Designing an antibody Fv against Agl13

The binder covered an acidic, mostly loop-built surface of Agl13, a probable low-salt glycan biosynthesis epimerase from Haloferax volcanii. The site combined an aspartate-rich loop near the C-terminus with a neighbouring loop and short stretches of strand. All structures and outcomes here were computed, and none was checked by experiment.

Target sequence: MPNIHDVEVRDLQVNADQRGHLVEVFRSDWDEYEIDPEMSYYSMTYPGVVRAWHRHLEGQIDHFVCPKGRITVGIYDDREDSPTQGELDTFVIGEHNQQVIRIPGDCWHGFKAIGDEPSLLINYPTNLYDYEDPDEERIPYDDDRIPYDWNAEIHG

Starting Fv: VH: QITLKESGPTLVKPTQTLTLTCTFSGFSLSTSGVGVGWLRQPPGKALEWLALIYWDDDKRYSPSLTSRLTISKDTSKNQVVLKMTNIDPVDTATYYCAHRGRPGYKGVFDYWGQGTLVTVSS VL: QSALTQPASVSGSPGQSITISCTATSSDVGGYNYVSWYQQHPGKAPKLMIFKVSDRPSGISNRFSGSKSGNTASLTISGLQAEDEADYYCSSYTSRSTVFGGGTKLTVL

Predicted complex (target, then binder):
């Protein structure tokens, strides 16, 4: 259950047969999708690598899926007028737990590849990337302003 | 070695604007991640955070005082300035500036100035 | 009014252990995973003793330890000594603000 307003999680249906499997990652008839994606991209990220923190200020919504490997998705709500300002969401998704995470772009967000193999992230943002004037703000993954540690020791 | 020192008036009259300067050494506000904050402590009372400025000129203010506070920096002079408008006797306190943003030390003020007492006349 | 609640005072005898609590009473403290503790002797600036719930800065005695259970953080001082008599403040933060508890006066008997 997400802590942050407008963060949503959808379980993906894995359709398996003797050839392998197929997973639909987007459909325009899914109820939570009021704005259709405008583009899609993917990245491969080596184990232990963090790609954070990013945000978008012009209304972009991101949709993270990890069909290969495993990632921790992190989202921090720094929106000025949000009812959940200051909240943190983390999700572990990948081959073992196939989900799409809907991320309000104006929340700080990113991910860390975990496990022992590279992770494939697919994203479906609702805005086109503008190469002349990108809508992307960045701060370091360990920036003082966000109370989260991507590299914290895990304790049982 | 990081040091900070507060300077400004020790006695002010109600309604005036208080201007406090933090002069520091041993670090630079051009360094990514670094910030300087202001705090105060009325005599015999608890610490209260006032404001914070980061190297990239990003600023934070205490919600209850934001309309009265302005924080600014002069990186070349190693100074941070706090202005507080419409001073009242309840603002009598020791004012501290403090360093923030040491790698691995998230969310804390690890080095403090000695503090300066500001008394507001009644 | 602080979003972090501390007892007004605690006391102990030399050699004993004491614990000071700090309870979050508001969401203004952002998940409560970054709690720090400061010691302040009379007339002196505060000194950082514990950060990130349980981490000690270099030079801080291992007699000082921190922990958290739910929305309550604790500072424990073992082997209590006369110089430990001071005020102790907990603190936490979000990206937009820093908050302090009301402070706890520790008296060494």
């Amino acid at each position: 259950m997400p802590n942050i307003h407008d963060v949503e999680v959808r379980d993906l249906q894995v359709n398996a047969d003797q050839r392998g499997h197929l997973v639909e990652v987007f459909r325009s008839d899914w109820d939570e999708y009021e704005i259709d994606p405008e583009m899609s991209y993917y990245s491969m990220t080596y184990p232990g690598v963090v790609r954070a923190w990013h945000r978008h200020l012009e209304g972009q919504i991101d949709h993270f899926v990890c069909p290969k490997g495993r990632i921790t998705v992190g989202i921090y709500d720094d929106r000025e007028d949000s009812p959940t300002q200051g909240e943190l969401d983390t999700f572990v998704i990948g081959e073992h737990n196939q989900q799409v995470i809907r991320i309000p772009g104006d929340c700080w967000h990113g991910f860390k590849a975990i496990g022992d193999e590279p992770s494939l992230l697919i994203n479906y943002p609702t805005n086109l990337y503008d190469y002349e004037d990108p809508d992307e703000e960045r701060i370091p993954y360990d920036d003082d302003r966000i109370p989260y540690d991507w590299n914290a020791e895990i304790h049982g | 070695q990081i040091t900070l020192k507060e300077s400004g008036p020790t006695l002010v009259k109600p309604t005036q604007t208080l201007t406090l300067t933090c002069t520091f050494s041993g670090f630079s506000l051009s360094t990514s991640g670094v910030g300087v904050g202001w705090l105060r402590q009325p005599p015999g009372k608890a610490l209260e955070w006032l404001a914070l400025i980061y190297w990239d000129d990003d600023k934070r203010y205490s919600p209850s005082l934001t309309s009265r506070l302005t924080i600014s920096k002069d990186t070349s002079k190693n100074q941070v300035v706090l202005k507080m408008t419409n001073i009242d006797p309840v603002d009598t306190a020791t004012y501290y500036c403090a360093h923030r943003g040491r790698p691995g030390y998230k969310g804390v003020f690890d080095y403090w100035g000695q503090g300066t007492l500001v008394t507001v006349s009644s | 009014q602080s979003a972090l609640t501390q007892p007004a005072s605690v006391s102990g005898s030399p050699g004993q252990s004491i614990t000071i609590s700090c309870t979050a009473t508001s969401s203004d403290v952002g998940g409560y995973n970054y709690v720090s503790w400061y010691q302040q002797h009379p007339g002196k600036a505060p000194k950082l003793m514990i950060f990130k719930v349980s981490d000690r800065p270099s030079g801080i005695s291992n007699r000082f330890s921190g922990s958290k259970s739910g929305n309550t953080a604790s500072l424990t001082i073992s082997g209590l000594q006369a110089e430990d008599e001071a005020d102790y403040y907990c603190s936490s933060y979000t990206s937009r603000s820093t908050v302090f508890g009301g402070g706890t006066k520790l008296t060494v008997l």

Binder residues carry H: for heavy or L: for light, and target residues have no prefix. Numbering runs sequentially along each chain.

In the starting model, H:Arg100 formed a salt bridge with Asp144, while H:Asp56 and H:Asp58 paired with Arg145. H:Tyr54 lay against both target residues, and H:Lys106 hydrogen-bonded to the surrounding backbone. L:Tyr34 covered Pro147 and Tyr148, L:Lys52 paired with Asp149, and L:Ser95 and L:Arg96 held the region around Asp78.

Step 1 combined H:G33H/D58L with L:Y34N, and predicted affinity was far lower. H:Leu58 still touched Arg145 but could not replace the salt bridge. The smaller L:Asn34 reached Pro147 while losing Tyr148 and the hydrogen bond to the Asp149 backbone. H:His33 found no stable partner, and L:Tyr93 and L:Arg96 also lost contacts. Any of these changes could have contributed.

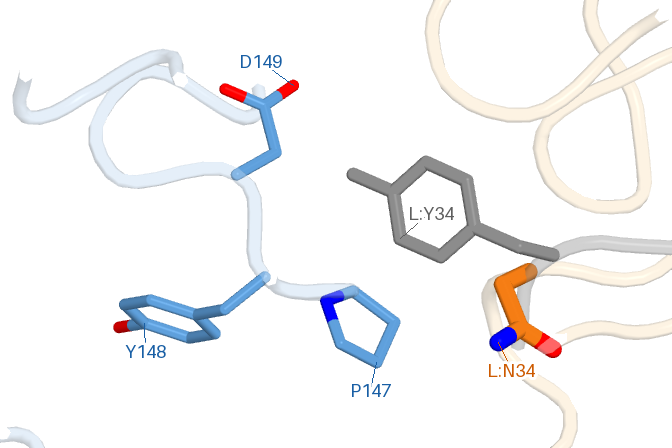
L:Y34N beside Pro147, Tyr148 and Asp149, with the old side chain gray, the new one orange and target residues blue. Each close-up shows one of several predicted models, with close polar atoms joined by dashes; a bond that most other predictions lack is treated as absent in the text.

Step 2, L:A24G/S97N, gave lower predicted affinity than the parent, which was still the starting design. Neither position engaged the target before or after. Some packing appeared around Arg145 and Pro147, but L:Ser95 and L:Arg96 lost hydrogen bonds to Asp78, suggesting an indirect effect on the light-chain loops.

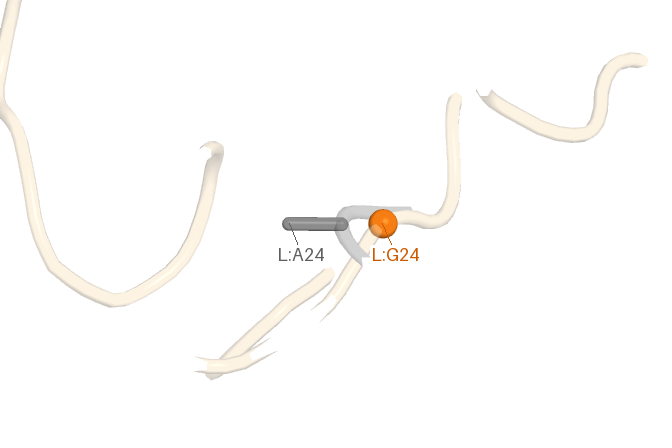
L:A24G, with the old binder overlaid on the new pose and no target residue near enough to draw.

Step 3 tested L:S97N alone and left predicted affinity about the same. Asparagine, like serine, made no lasting contact. That pointed to L:A24G, alone or in combination, as the problem in step 2, perhaps because glycine loosened CDR-L1.

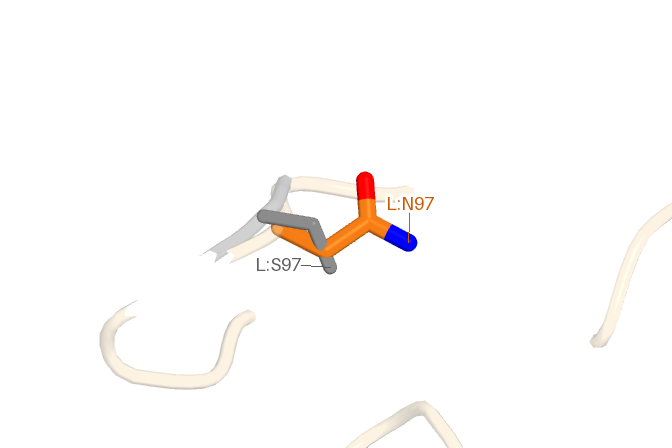
L:S97N, with no target residue close enough to show.

With H:G33N/R102Y/G104K in step 4, predicted affinity again hardly moved. H:Tyr102 hydrogen-bonded to Asp142 and rested against it and Asp144, where arginine had made no stable contact. The other new residues stayed unengaged, and L:Arg96 lost touch with Glu80. The added contacts brought no net benefit, so the parent stayed.

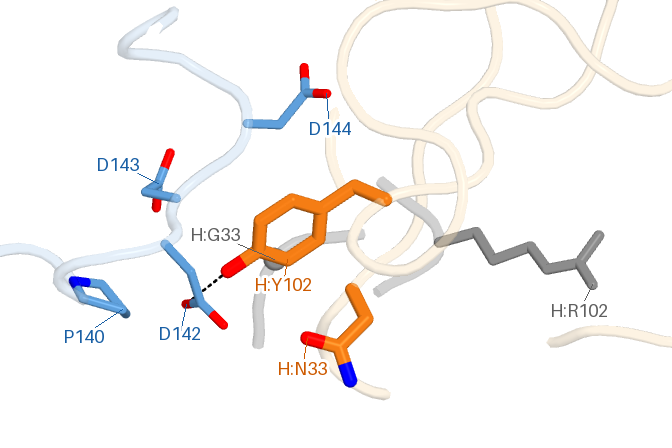
H:R102Y/G33N with Pro140, Asp142, Asp143 and Asp144.

In step 5, H:R102Y with L:G31N/N33K/S97N produced higher predicted affinity and became the parent. Two previously idle CDR-L1 positions now reached the target. L:Asn31 hydrogen-bonded to Glu87 and the Leu88 backbone, and L:Lys33 lay against Pro147, bringing positive charge toward an acidic surface. H:Tyr102 and L:Asn97 had no consistent contacts, so the CDR-L1 pair was the likelier cause, though it was not tested separately.

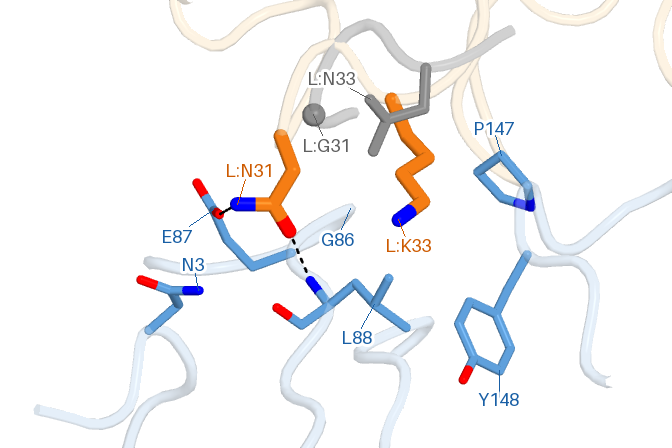
L:G31N/N33K near Gly86, Glu87, Leu88, Pro147 and Tyr148.

Step 6 introduced H:P103G/G104N and L:N31A, with essentially unchanged predicted affinity. Alanine gave up the asparagine's hydrogen bonds but sat against Gly86 and Glu87. The H:Gly103 backbone gained a hydrogen bond to Asp144 as H:Tyr54 lost its own, and H:Asn104 remained unengaged. H:Arg60 also lost a salt bridge it had made with Asp78 in the parent. Gains and losses may have cancelled, and nothing was kept.

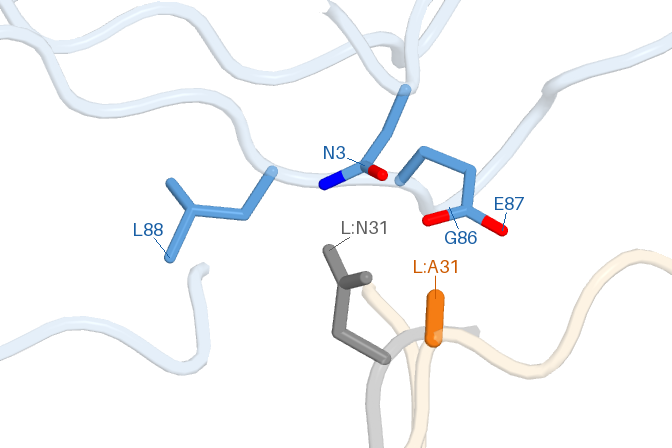
L:N31A with Asn3, Gly86, Glu87 and Leu88.

Step 7 paired H:V108Y with L:N31A, and predicted affinity came out much lower. H:Val108 had only grazed Asp144, and tyrosine made no stable contact, while L:Ala31 just brushed Gly86. H:Lys106 lost hydrogen bonds to the Asp143 and Ile146 backbone, and H:Arg60 lost Asp78. Since L:N31A had been tolerated in different company, the bulky tyrosine was the stronger suspect, possibly by displacing CDR-H3.

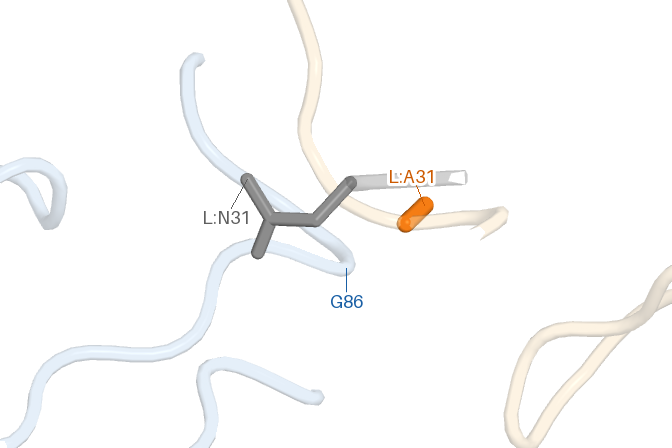
L:N31A near Gly86, with the old binder superimposed on the new pose.

H:D58Y with L:Y34R/R96L, step 8, lowered predicted affinity sharply. The binder could not be placed reliably, so its new contacts were unknown. The mutations removed the charges that paired with Arg145 and Asp78, along with the ring covering Pro147 and Tyr148. Losing these together plausibly explained the drop, without showing which mattered most.

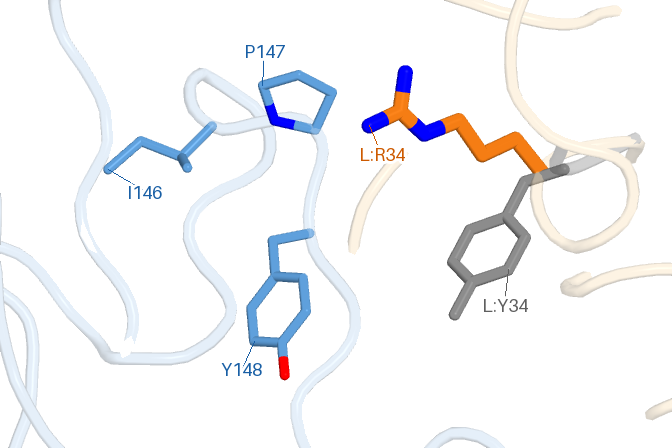
L:Y34R with Ile146, Pro147 and Tyr148, the old binder overlaid on the new pose.

Step 9 brought H:K59E/T66K and L:N31M. Predicted affinity was higher, and this became the parent. H:Lys66, in the framework, formed a salt bridge with Glu80, where the shorter, neutral threonine had made no contact. H:Glu59 stayed off the target, L:Met31 gave up the bonds to Glu87 and Leu88, and L:Lys33 eased away from Pro147. The new charge pair was the most plausible source of the gain, and the L:Asn31 hydrogen bonds appeared dispensable.

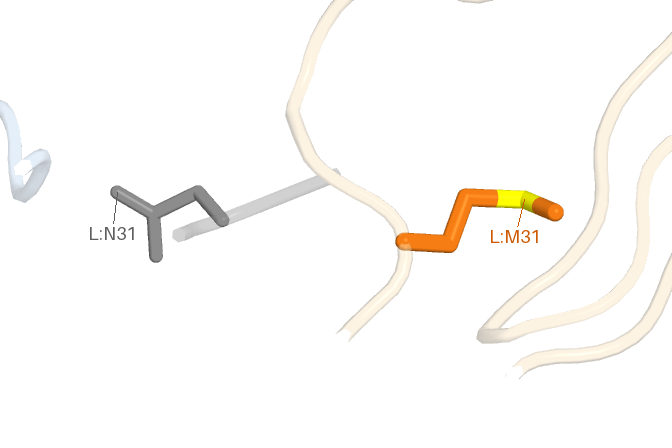
L:N31M, with the old binder placed on the new pose and no target residue within drawing range.

For step 10, H:V108Y joined L:T94Q/S95H/R96A, giving far lower predicted affinity. No dependable binding geometry emerged. In the parent, L:Thr94 touched Gly86, L:Ser95 hydrogen-bonded to Tyr76, Asp78 and Gln85, and L:Arg96 paired with Asp78. Histidine may have crowded the serine's site, and alanine could not supply the charge. However, H:V108Y was already suspect, so CDR-L3 could not take all the blame.

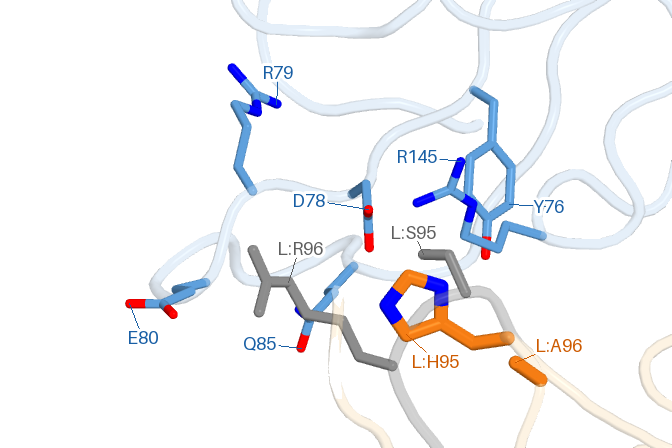
L:S95H/R96A among Tyr76, Asp78, Arg79, Glu80, Gln85 and Arg145.

Step 11, L:M31T, made no appreciable difference to predicted affinity and was not kept. Neither side chain held on to the target, and extra contacts from L:Lys52 and L:Ser95 brought no evident advantage.

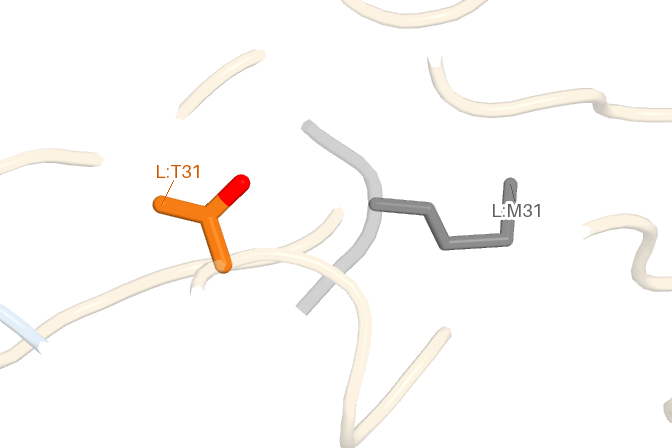
L:M31T, with the old binder overlaid on the new pose and no target residue near enough to show.

After H:Y102K with L:M31V/K33R/V35A in step 12, predicted affinity was slightly higher, enough to replace the parent. L:Val31 settled against Gly86 and Glu87, which methionine had not engaged, and L:Arg33 leaned on Leu88, which lysine had only skimmed. H:Lys102 and L:Ala35 had no stable target contacts. Closer packing along this strand may have supplied the small gain, though no mutation was isolated.

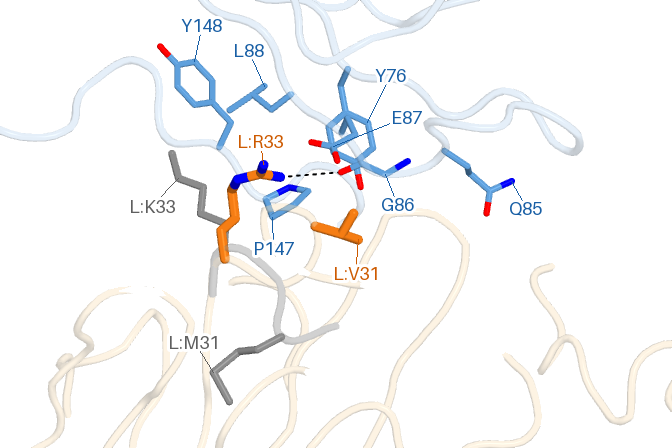
L:K33R/M31V near Gly86, Glu87, Leu88, Pro147 and Tyr148.

Step 13 was the single mutation H:R100K, and predicted affinity fell far below the parent's. Arginine had formed a salt bridge with Asp144, whereas the lysine variant yielded no trustworthy pose. Positive charge alone was apparently insufficient. The site probably needed arginine's reach or its flat guanidinium group, which can engage both oxygens of a carboxylate.

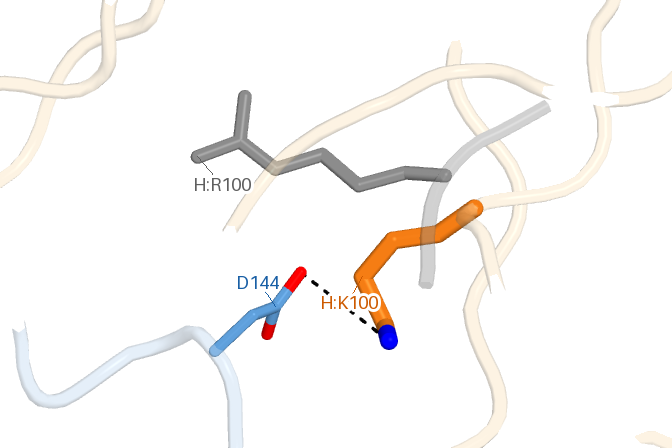
H:R100K beside Asp144.

Step 14 combined H:G33N with the reversion L:A35V, and predicted affinity stayed level. Where glycine had scarcely met Asp144, H:Asn33 hydrogen-bonded to the Asp142 and Asp144 backbone and lay against Asp143 and Asp144. L:Val35 remained off the interface. The contacts did not explain the lack of improvement, and the parent was retained.

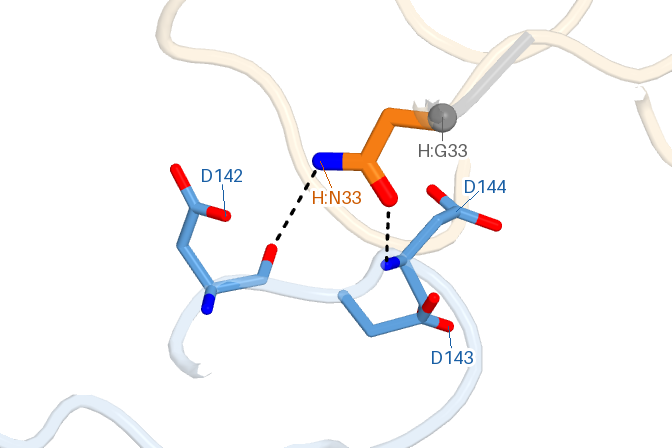
H:G33N with Asp142, Asp143 and Asp144.

The best design overall came from step 12 and carried H:K59E/T66K/R102K and L:G31V/N33R/V35A/S97N. Its predicted affinity was far higher than the starting design's, and its interface was modelled with confidence.

Final Fv: VH: QITLKESGPTLVKPTQTLTLTCTFSGFSLSTSGVGVGWLRQPPGKALEWLALIYWDDDERYSPSLKSRLTISKDTSKNQVVLKMTNIDPVDTATYYCAHRGKPGYKGVFDYWGQGTLVTVSS VL: QSALTQPASVSGSPGQSITISCTATSSDVGVYRYASWYQQHPGKAPKLMIFKVSDRPSGISNRFSGSKSGNTASLTISGLQAEDEADYYCSSYTSRNTVFGGGTKLTVL

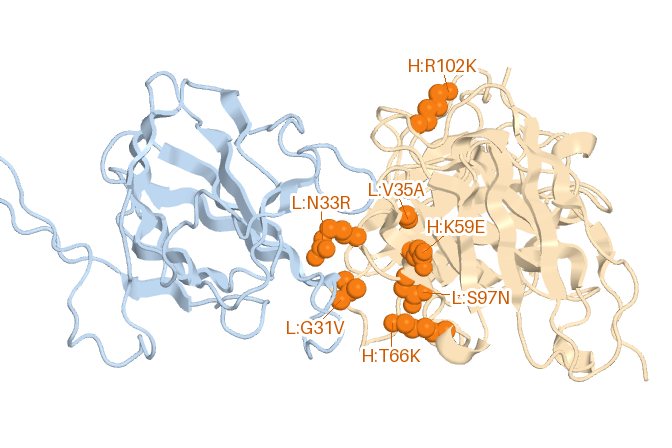
The final complex, with Agl13 pale blue, the binder pale orange and side chains that differ from the start as orange spheres.

The predictions favored a binder that met this surface's carboxylates with well-placed positive residues. The clearest requirement was H:Arg100 opposite Asp144. L:Arg96 and H:Arg60 paired with Asp78, H:Lys66 with Glu80 and L:Lys52 with Asp149, while the acidic H:Asp56 and H:Asp58 answered Arg145. H:Tyr54, L:Tyr34 and L:Tyr93 supplied both packing and hydrogen bonds, supported by H:Lys106 along the target backbone and the small, polar L:Ser95 beside Asp78. Several of these were never mutated, so their importance rested on modelled contacts alone.

At the edge, light-chain position 31 accepted varied side chains, and the best combination had compact L:Val31 alongside long, basic L:Arg33. The predictions argued against lysine in place of H:Arg100 and, less directly, against tyrosine for H:Val108, glycine for L:Ala24, and combinations that stripped away H:Asp58, L:Tyr34 or L:Arg96. Extra hydrogen bonds around Asp142 brought no evident gain, so the favored approach was to preserve the central charge pairs and aromatic rings while extending toward Glu80 and the Gly86 to Leu88 strand.